# Design review: a nanobody against a Streptomyces flavin reductase like domain-containing protein

Target sequence: MNPPTDPPTDPLGDPPAGQVDPAAFRHVLGHVPTSVCVVTTTTARGPVGVTVGSFTSVSLDPPLVVFYGGLRSASARAIVDAGRFRVNVLAEDQHEVCAAFAGRAADRFGTGTWDLAAPAGPRLDGALAWLECDVEDSYPAGDHLAVVGRVRHPEAADGRRGPLVFQRGRLSRLDPATARHTPTHPFDWWGI

Starting nanobody, numbered sequentially along the chain: QVQLVESGGALVQPGGSLRLSCAASGFILSISSMRWYRQAPGKEREWVAGISSDEDFTSYEDSVEGRFTISRDDARNTVYLQMNSLKPEDTAVYYCAALVQLSPGYTRKYWGQGTQVTVSS

Structure prediction before any mutation:
């Protein structure tokens, strides 16, 4: 059990109801596996990109996706201003690309092979999948900015590589030998 | 009340030129990203051109680059699409769109009603 959140500045009073310790929050949420994506666009000052673990589908009709960037993220704001972006879904062997965009590296696009002139934003060679998107909405969600994109062109790679996965603070890959079929009642079982 | 009203659509011969206008109201144009889309009969609406709010950075779909120019006049609250060297495949309804910042962090896309461009001999 994680320790309770710190009490308020009055040590004799009960802690405020509903406070969640950030370390406990991160620890529990770390159990949820995520994809790893690099979201890219092009600006007057050149290409920009940001690594996110928050990319997911939102809607089939219209075809919508979402990702979250820090509310003060220069890259997320640049993506909204550009109005278009590409989602590059990282393959299992692309952890070095993930690291380049997650940090403060000066030449983020120097890791990996990129088509910097690709539509909607730089295209990572060897990625698992790509989505060209238009920005539909953005809004603050706590300390993050939600960016909703409308998918104009989805593409999957021809290869058989698996995804890069983030879980419990680690980058991993799926074990294909353990894959199992889903239930046969798709609409009752899946949210999308 | 955000409104975008396109005008300037017409019938024009191949090789001709046309300028579309998009009159904007209900928001501040100078801080909004503005875009043009088009929809040919039986096809999906597609991106044509965009102009960012900062530095007026422009971008174009490959098939129109070099022929079309997006611009804006903040004093007149109007966005333009200058279309040169028009081809029959440019025939479509053209839509103006805006990414409007409603408040800090809140941005929403709005659409105009469209204006018909027909390129035909």

None of these binders has been made or tested, so all structures and binding effects are predictions.

## 1. F57Y and T107S

Together, F57Y and T107S seem to hurt predicted binding, and the starting design remains the template. In CDR2, F57 rests against target T42, T43 and A44, whereas tyrosine loses T42. In CDR3, serine keeps the backbone pairing of T107 with target S138 but gives up the other hydrogen bond to it and the packing against target V80, plausibly for want of threonine's methyl group. Binder L99 now reaches V80, while binder S33 loses a hydrogen bond to target D81. Either substitution could be responsible.

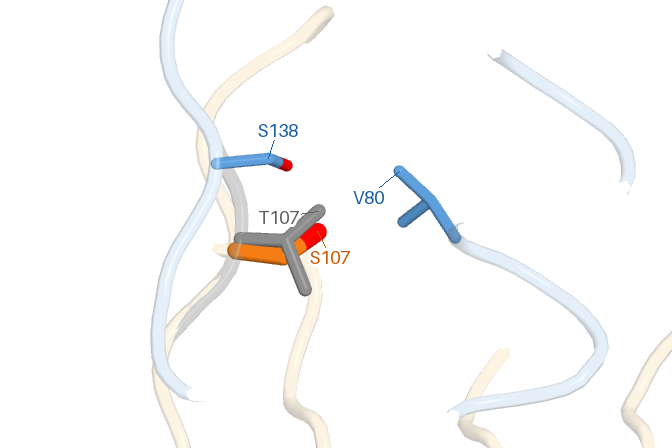
T107S beside target V80 and S138, with the old side chain in gray, the new one in orange and target residues in blue. Only one of the repeated predictions is pictured each time, with dashes for its possible hydrogen bonds; the text follows the consensus of the predictions, so the two can differ.

## 2. F57L and L99Y

When F57L and L99Y are applied, binding is expected to weaken sharply. In the template, F57 covers the target's T42 to A44 stretch, and CDR3 residue L99 makes a hydrophobic contact with target V135. The variant cannot be placed reliably on the target. Leucine may cover too little at one site, or tyrosine may crowd the other.

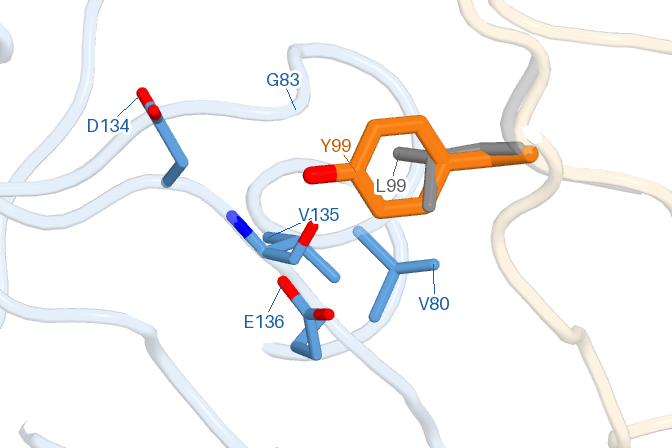
L99Y, laid onto the template's pose, near target V80, G83, D134, V135 and E136.

## 3. Y106E

Y106E is flagged for a large predicted affinity loss. The CDR3 tyrosine lies against target Y139 and P140, and with glutamate no dependable binding mode emerges. Glutamate offers those rings less surface and brings a negative charge toward a target strand that already carries D134, E136 and D137. Both effects may contribute.

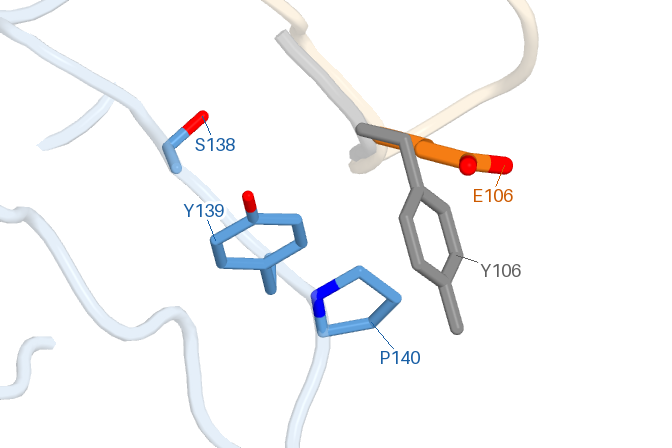
Y106E beside target S138, Y139 and P140.

## 4. S52T, E55G and K109R

The combination of S52T, E55G and K109R seems to hurt predicted binding badly. In the template's CDR2, S52 only grazes target D81, while E55 touches target A44 and forms a salt bridge with target R45. In CDR3, K109 pairs with target E136 through both backbone and charge, close to target R152.

The variant's position is uncertain. Glycine removes the side chain that meets R45, and arginine may fit poorly near R152, but this variant does not separate the three effects.

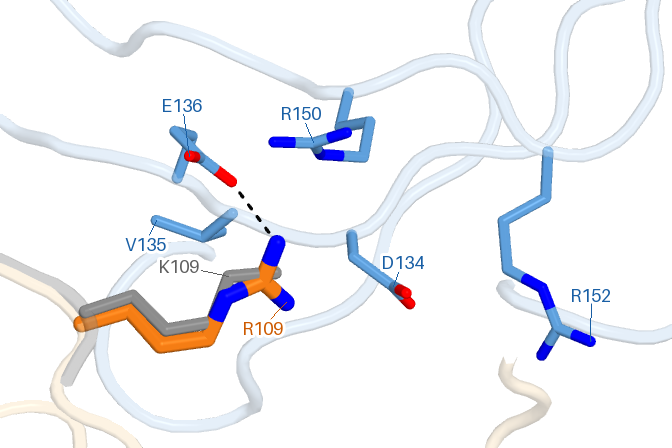
K109R among target D134, V135, E136, R150 and R152.

## 5. S52G and R108E

With S52G and R108E applied, the modelled hold on the target weakens greatly, and no trustworthy complex results. Glycine removes the small binder side chain next to target D81. Glutamate reverses the charge of CDR3 residue R108, which forms a salt bridge with target D137 in the template. Repulsion from the acidic strand is a reasonable inference, though a looser CDR2 could also matter.

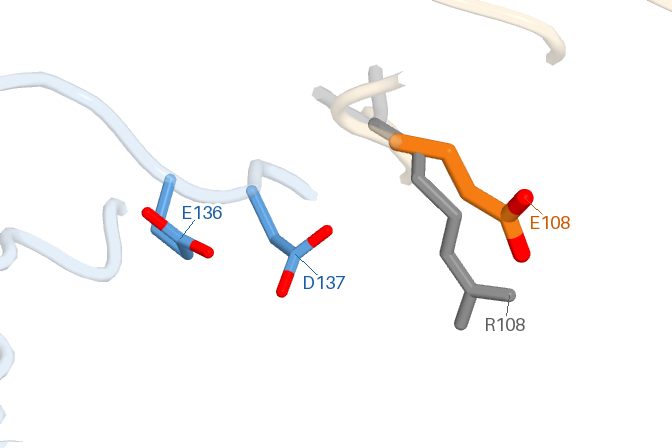
R108E, superposed on the template's pose, beside target E136 and D137.

## 6. L99V

The flag on L99V is a steep drop in computed affinity. Binder L99 sits against target V135, and the valine variant has no well-defined placement. Valine is also hydrophobic, but it is shorter and branches closer to the backbone, which suggests that this position depends on reach and shape.

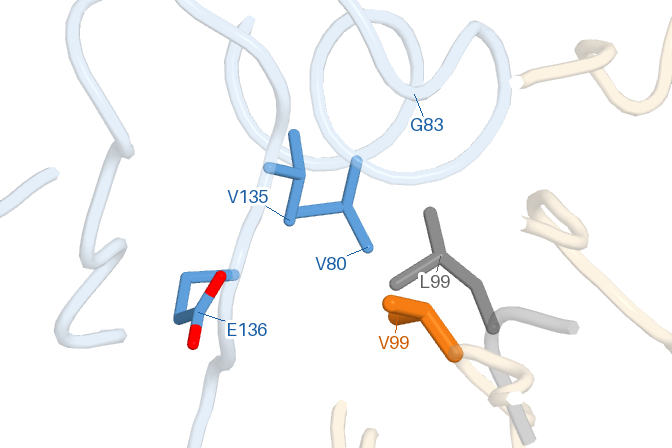
L99V near target V80, G83, V135 and E136.

## 7. F57L

On its own, F57L appears very damaging to predicted binding, so the starting design is still the template. The phenylalanine ring spans target T42, T43 and A44, while leucine leaves the docking unresolved. A broad, flat face probably suits this stretch better than a branched chain. This substitution could account for the loss in variant 2, leaving the effect of L99Y unknown.

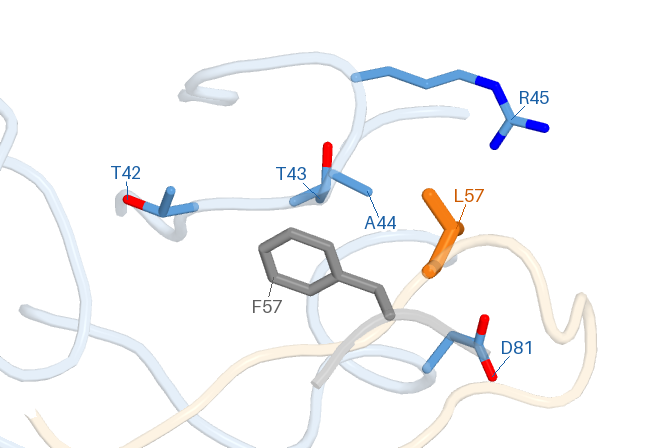
F57L beside target T42, T43, A44, R45 and D81.

## 8. S52T

When S52T is applied alone, binding is predicted to strengthen, and this variant becomes the template. Serine scarcely reaches target D81, whereas threonine packs against it. The added methyl group probably fills a little space beside the target helix while the hydroxyl is retained. The loss in variant 4 therefore more likely comes from E55G, K109R or the combination.

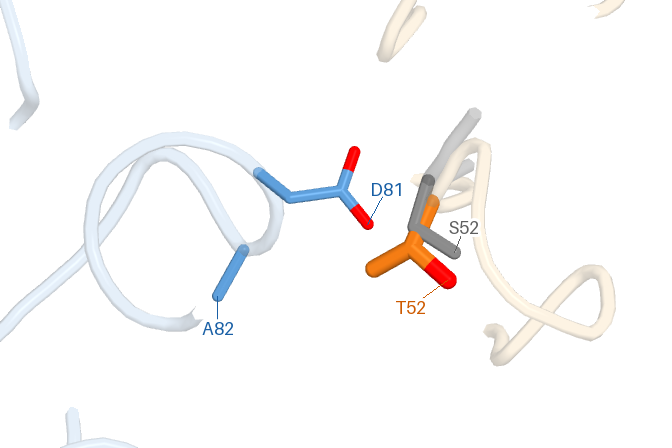
S52T beside target D81 and A82.

## 9. Y106Q

Y106Q draws a flag for a large loss of predicted affinity and is not kept. Glutamine still meets target Y139 but loses tyrosine's contact with target P140. Because glutamine is neutral, negative charge cannot be the only way to upset this position. Lost packing against the proline is a plausible cause.

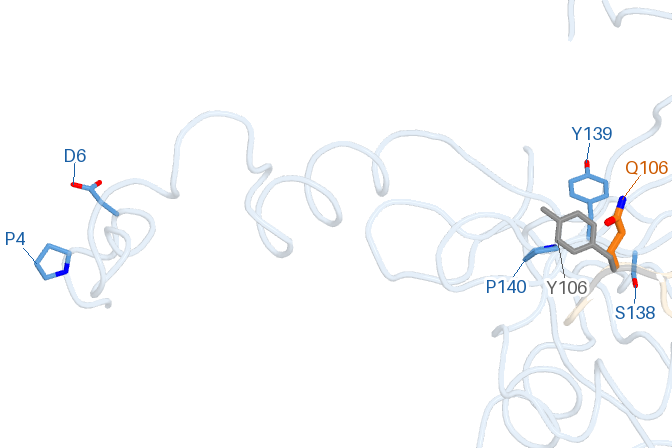
Y106Q with target P4, D6, S138, Y139 and P140.

## 10. Y106R

Y106R seems to matter little for predicted binding, and the template keeps its tyrosine. Arginine retains the contact with target P140 and loses the one with target Y139, the reverse of glutamine. This hints that P140 is the more valuable partner, and that a long side chain with a flat guanidinium end can stand in for the ring.

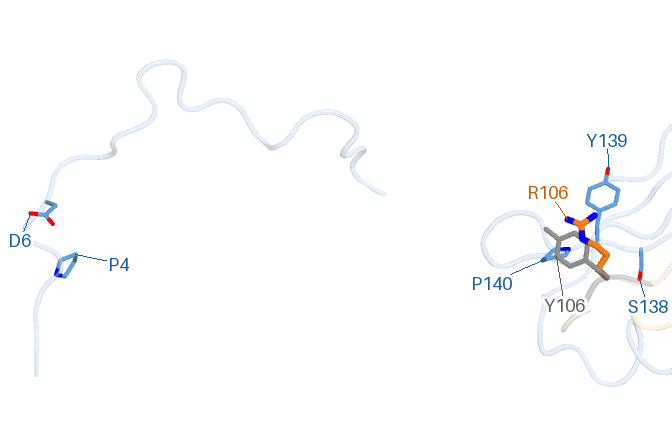
Y106R with target P4, D6, S138, Y139 and P140.

## 11. I28T, T107H and K109N

With I28T, T107H and K109N applied, binding is expected to persist about unchanged, and none is carried forward. CDR1 position 28 has no stable contact with the target before or after. Histidine at 107 preserves threonine's packing against target V80 and its hydrogen bonds to target S138.

Asparagine at 109 keeps the backbone pairing and packing with target E136. It loses the salt bridge and a hydrogen bond to the backbone of target V135, but also removes a positive charge near target R152. Elsewhere, binder L99 gains contact with V80, and binder R35 loses its hydrogen bond to the backbone of target G83. These gains and losses may offset each other.

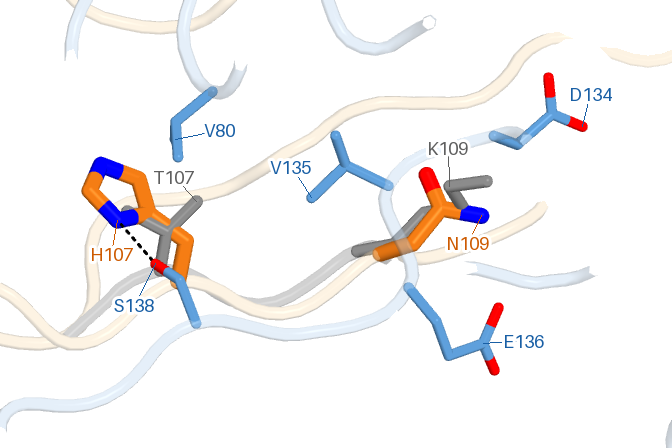
T107H and K109N near target V80, D134, V135, E136 and S138.

## 12. Y106R and T107H

The pairing of Y106R and T107H is flagged for a predicted affinity loss, and the template stands. R106 touches both target Y139 and P140, as tyrosine does. H107 keeps the contacts with target V80 and S138 and adds a backbone hydrogen bond to S138, while binder L99 gains V80. These contacts do not explain the loss. Each substitution appears in an earlier neutral variant, so tolerance in one setting need not carry over to another.

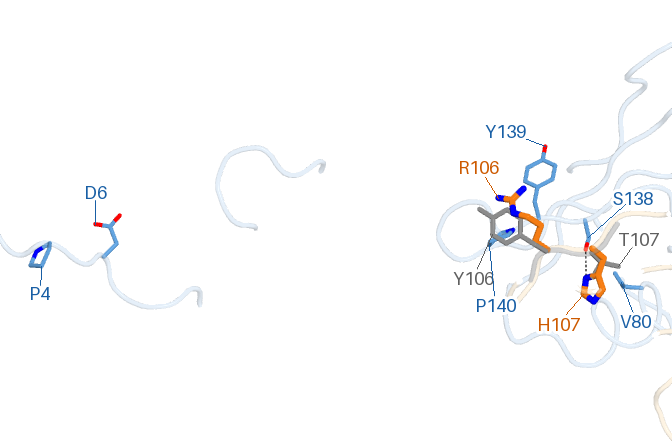
T107H and Y106R with target P4, D6, V80, S138, Y139 and P140.

## 13. D54E and S103A

D54E with S103A seems to help predicted binding, and both enter the template. In CDR2, D54 forms a salt bridge with target R45 and a backbone hydrogen bond to target D81. Glutamate keeps that hydrogen bond, loses the bridge and puts its charge near D81, which would ordinarily be unfavorable. CDR3 position 103 makes no lasting target contact as either residue. The gain is not evident from the contacts, and neither substitution can be credited alone.

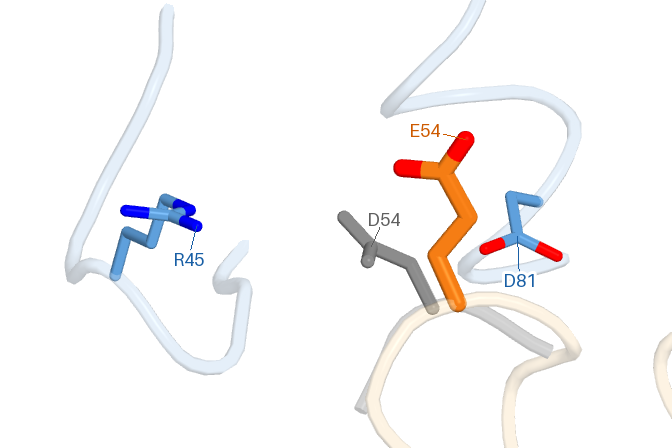
D54E beside target R45 and D81.

## 14. R35H, D56S and P104E

When R35H, D56S and P104E are applied, modelled binding strengthens, and all three join the template. In CDR1, R35 lies against target G83 and hydrogen bonds to its backbone, whereas histidine only brushes target A82 and G83. CDR2 position 56 has no consistent contact either way, and CDR3 position 104 stays at the fringe of target P140.

Binder R108 also loses its salt bridge with target D137, and binder K109 loses its salt bridge and packing with target E136. These losses offer no reason for the improvement, but they suggest that both bridges are dispensable in this setting.

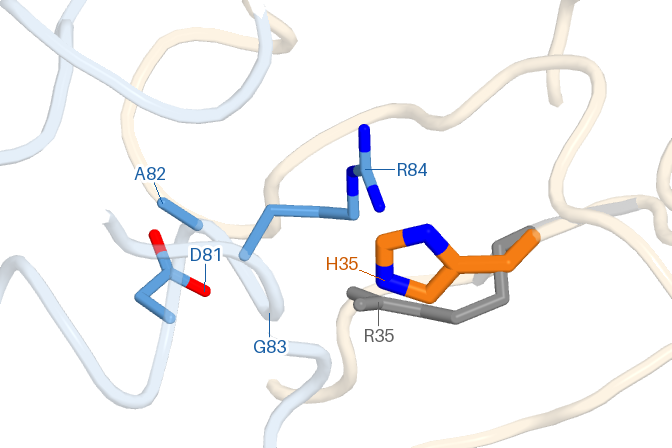
R35H near target D81, A82, G83 and R84.

## 15. Y106A and R108N

The flag on Y106A with R108N is a severe fall in predicted affinity, so neither is adopted. In the template, Y106 rests on target Y139 and P140, while R108 only skims target E136 and D137. The variant settles into no convincing arrangement. Given the earlier results at 106, removal of the ring is the likelier cause, though R108N may contribute.

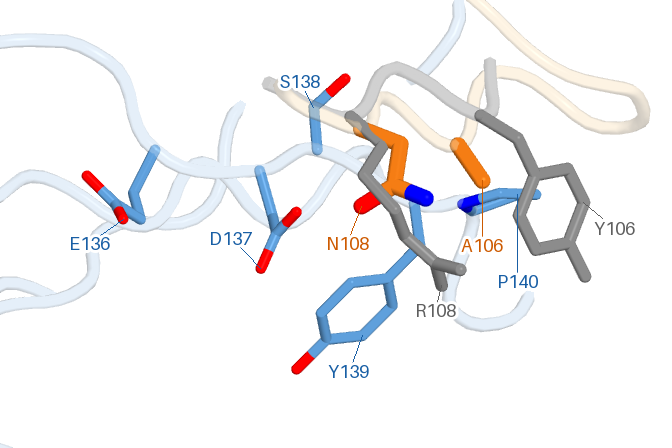
Y106A and R108N, overlaid on the template's pose, beside target E136 through P140.

## The resulting design and what the target wants

The best design is variant 14, which carries R35H, S52T, D54E, D56S, S103A and P104E. It is predicted to bind far better than the starting nanobody, and its interface is modelled with confidence.

Final sequence: QVQLVESGGALVQPGGSLRLSCAASGFILSISSMHWYRQAPGKEREWVAGITSEESFTSYEDSVEGRFTISRDDARNTVYLQMNSLKPEDTAVYYCAALVQLAEGYTRKYWGQGTQVTVSS

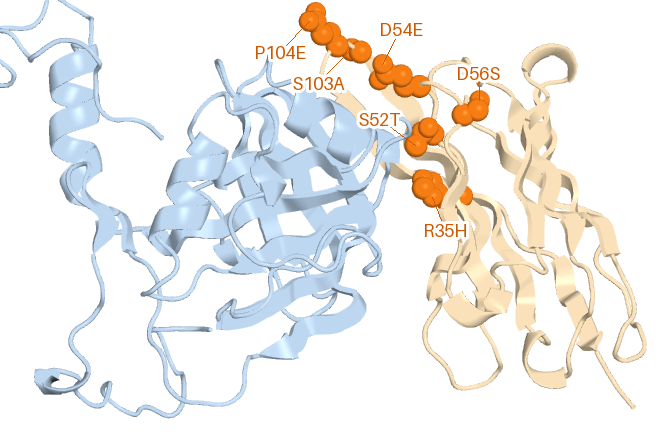
The whole final complex, with the target in pale blue, the binder in pale orange and side chains that differ from the start as orange spheres.

The predictions favor a CDR3 that runs along the target strand from V135 to Y139, held by backbone pairing of binder G105, T107 and K109 with target Y139, S138 and E136. They prefer leucine's reach at binder position 99, against target V135, and a large side chain at 106 that covers target P140. Tyrosine serves there, with arginine comparable as a lone substitution. Threonine is the safest choice at 107, where it both touches target V80 and hydrogen bonds to S138.

In CDR2, the predictions favor phenylalanine at 57 against target T42 to A44, and threonine at 52 against target D81, the only gain traced to a single substitution. Binder S33, S53 and E54 also hydrogen bond to D81, and binder E55 pairs with target R45. In the framework, Y37, R45 and W47 meet target D134, R152 and R84 respectively, although no variant probes them.

The predictions disfavor smaller replacements such as F57L and L99V, as well as glutamate or glutamine at 106 and the pairing of Y106R with T107H. E55G, Y106A and R108E deserve caution, though each appears only alongside other substitutions. Overall, the modelled interface seems to depend more on close packing and backbone pairing than on keeping every salt bridge.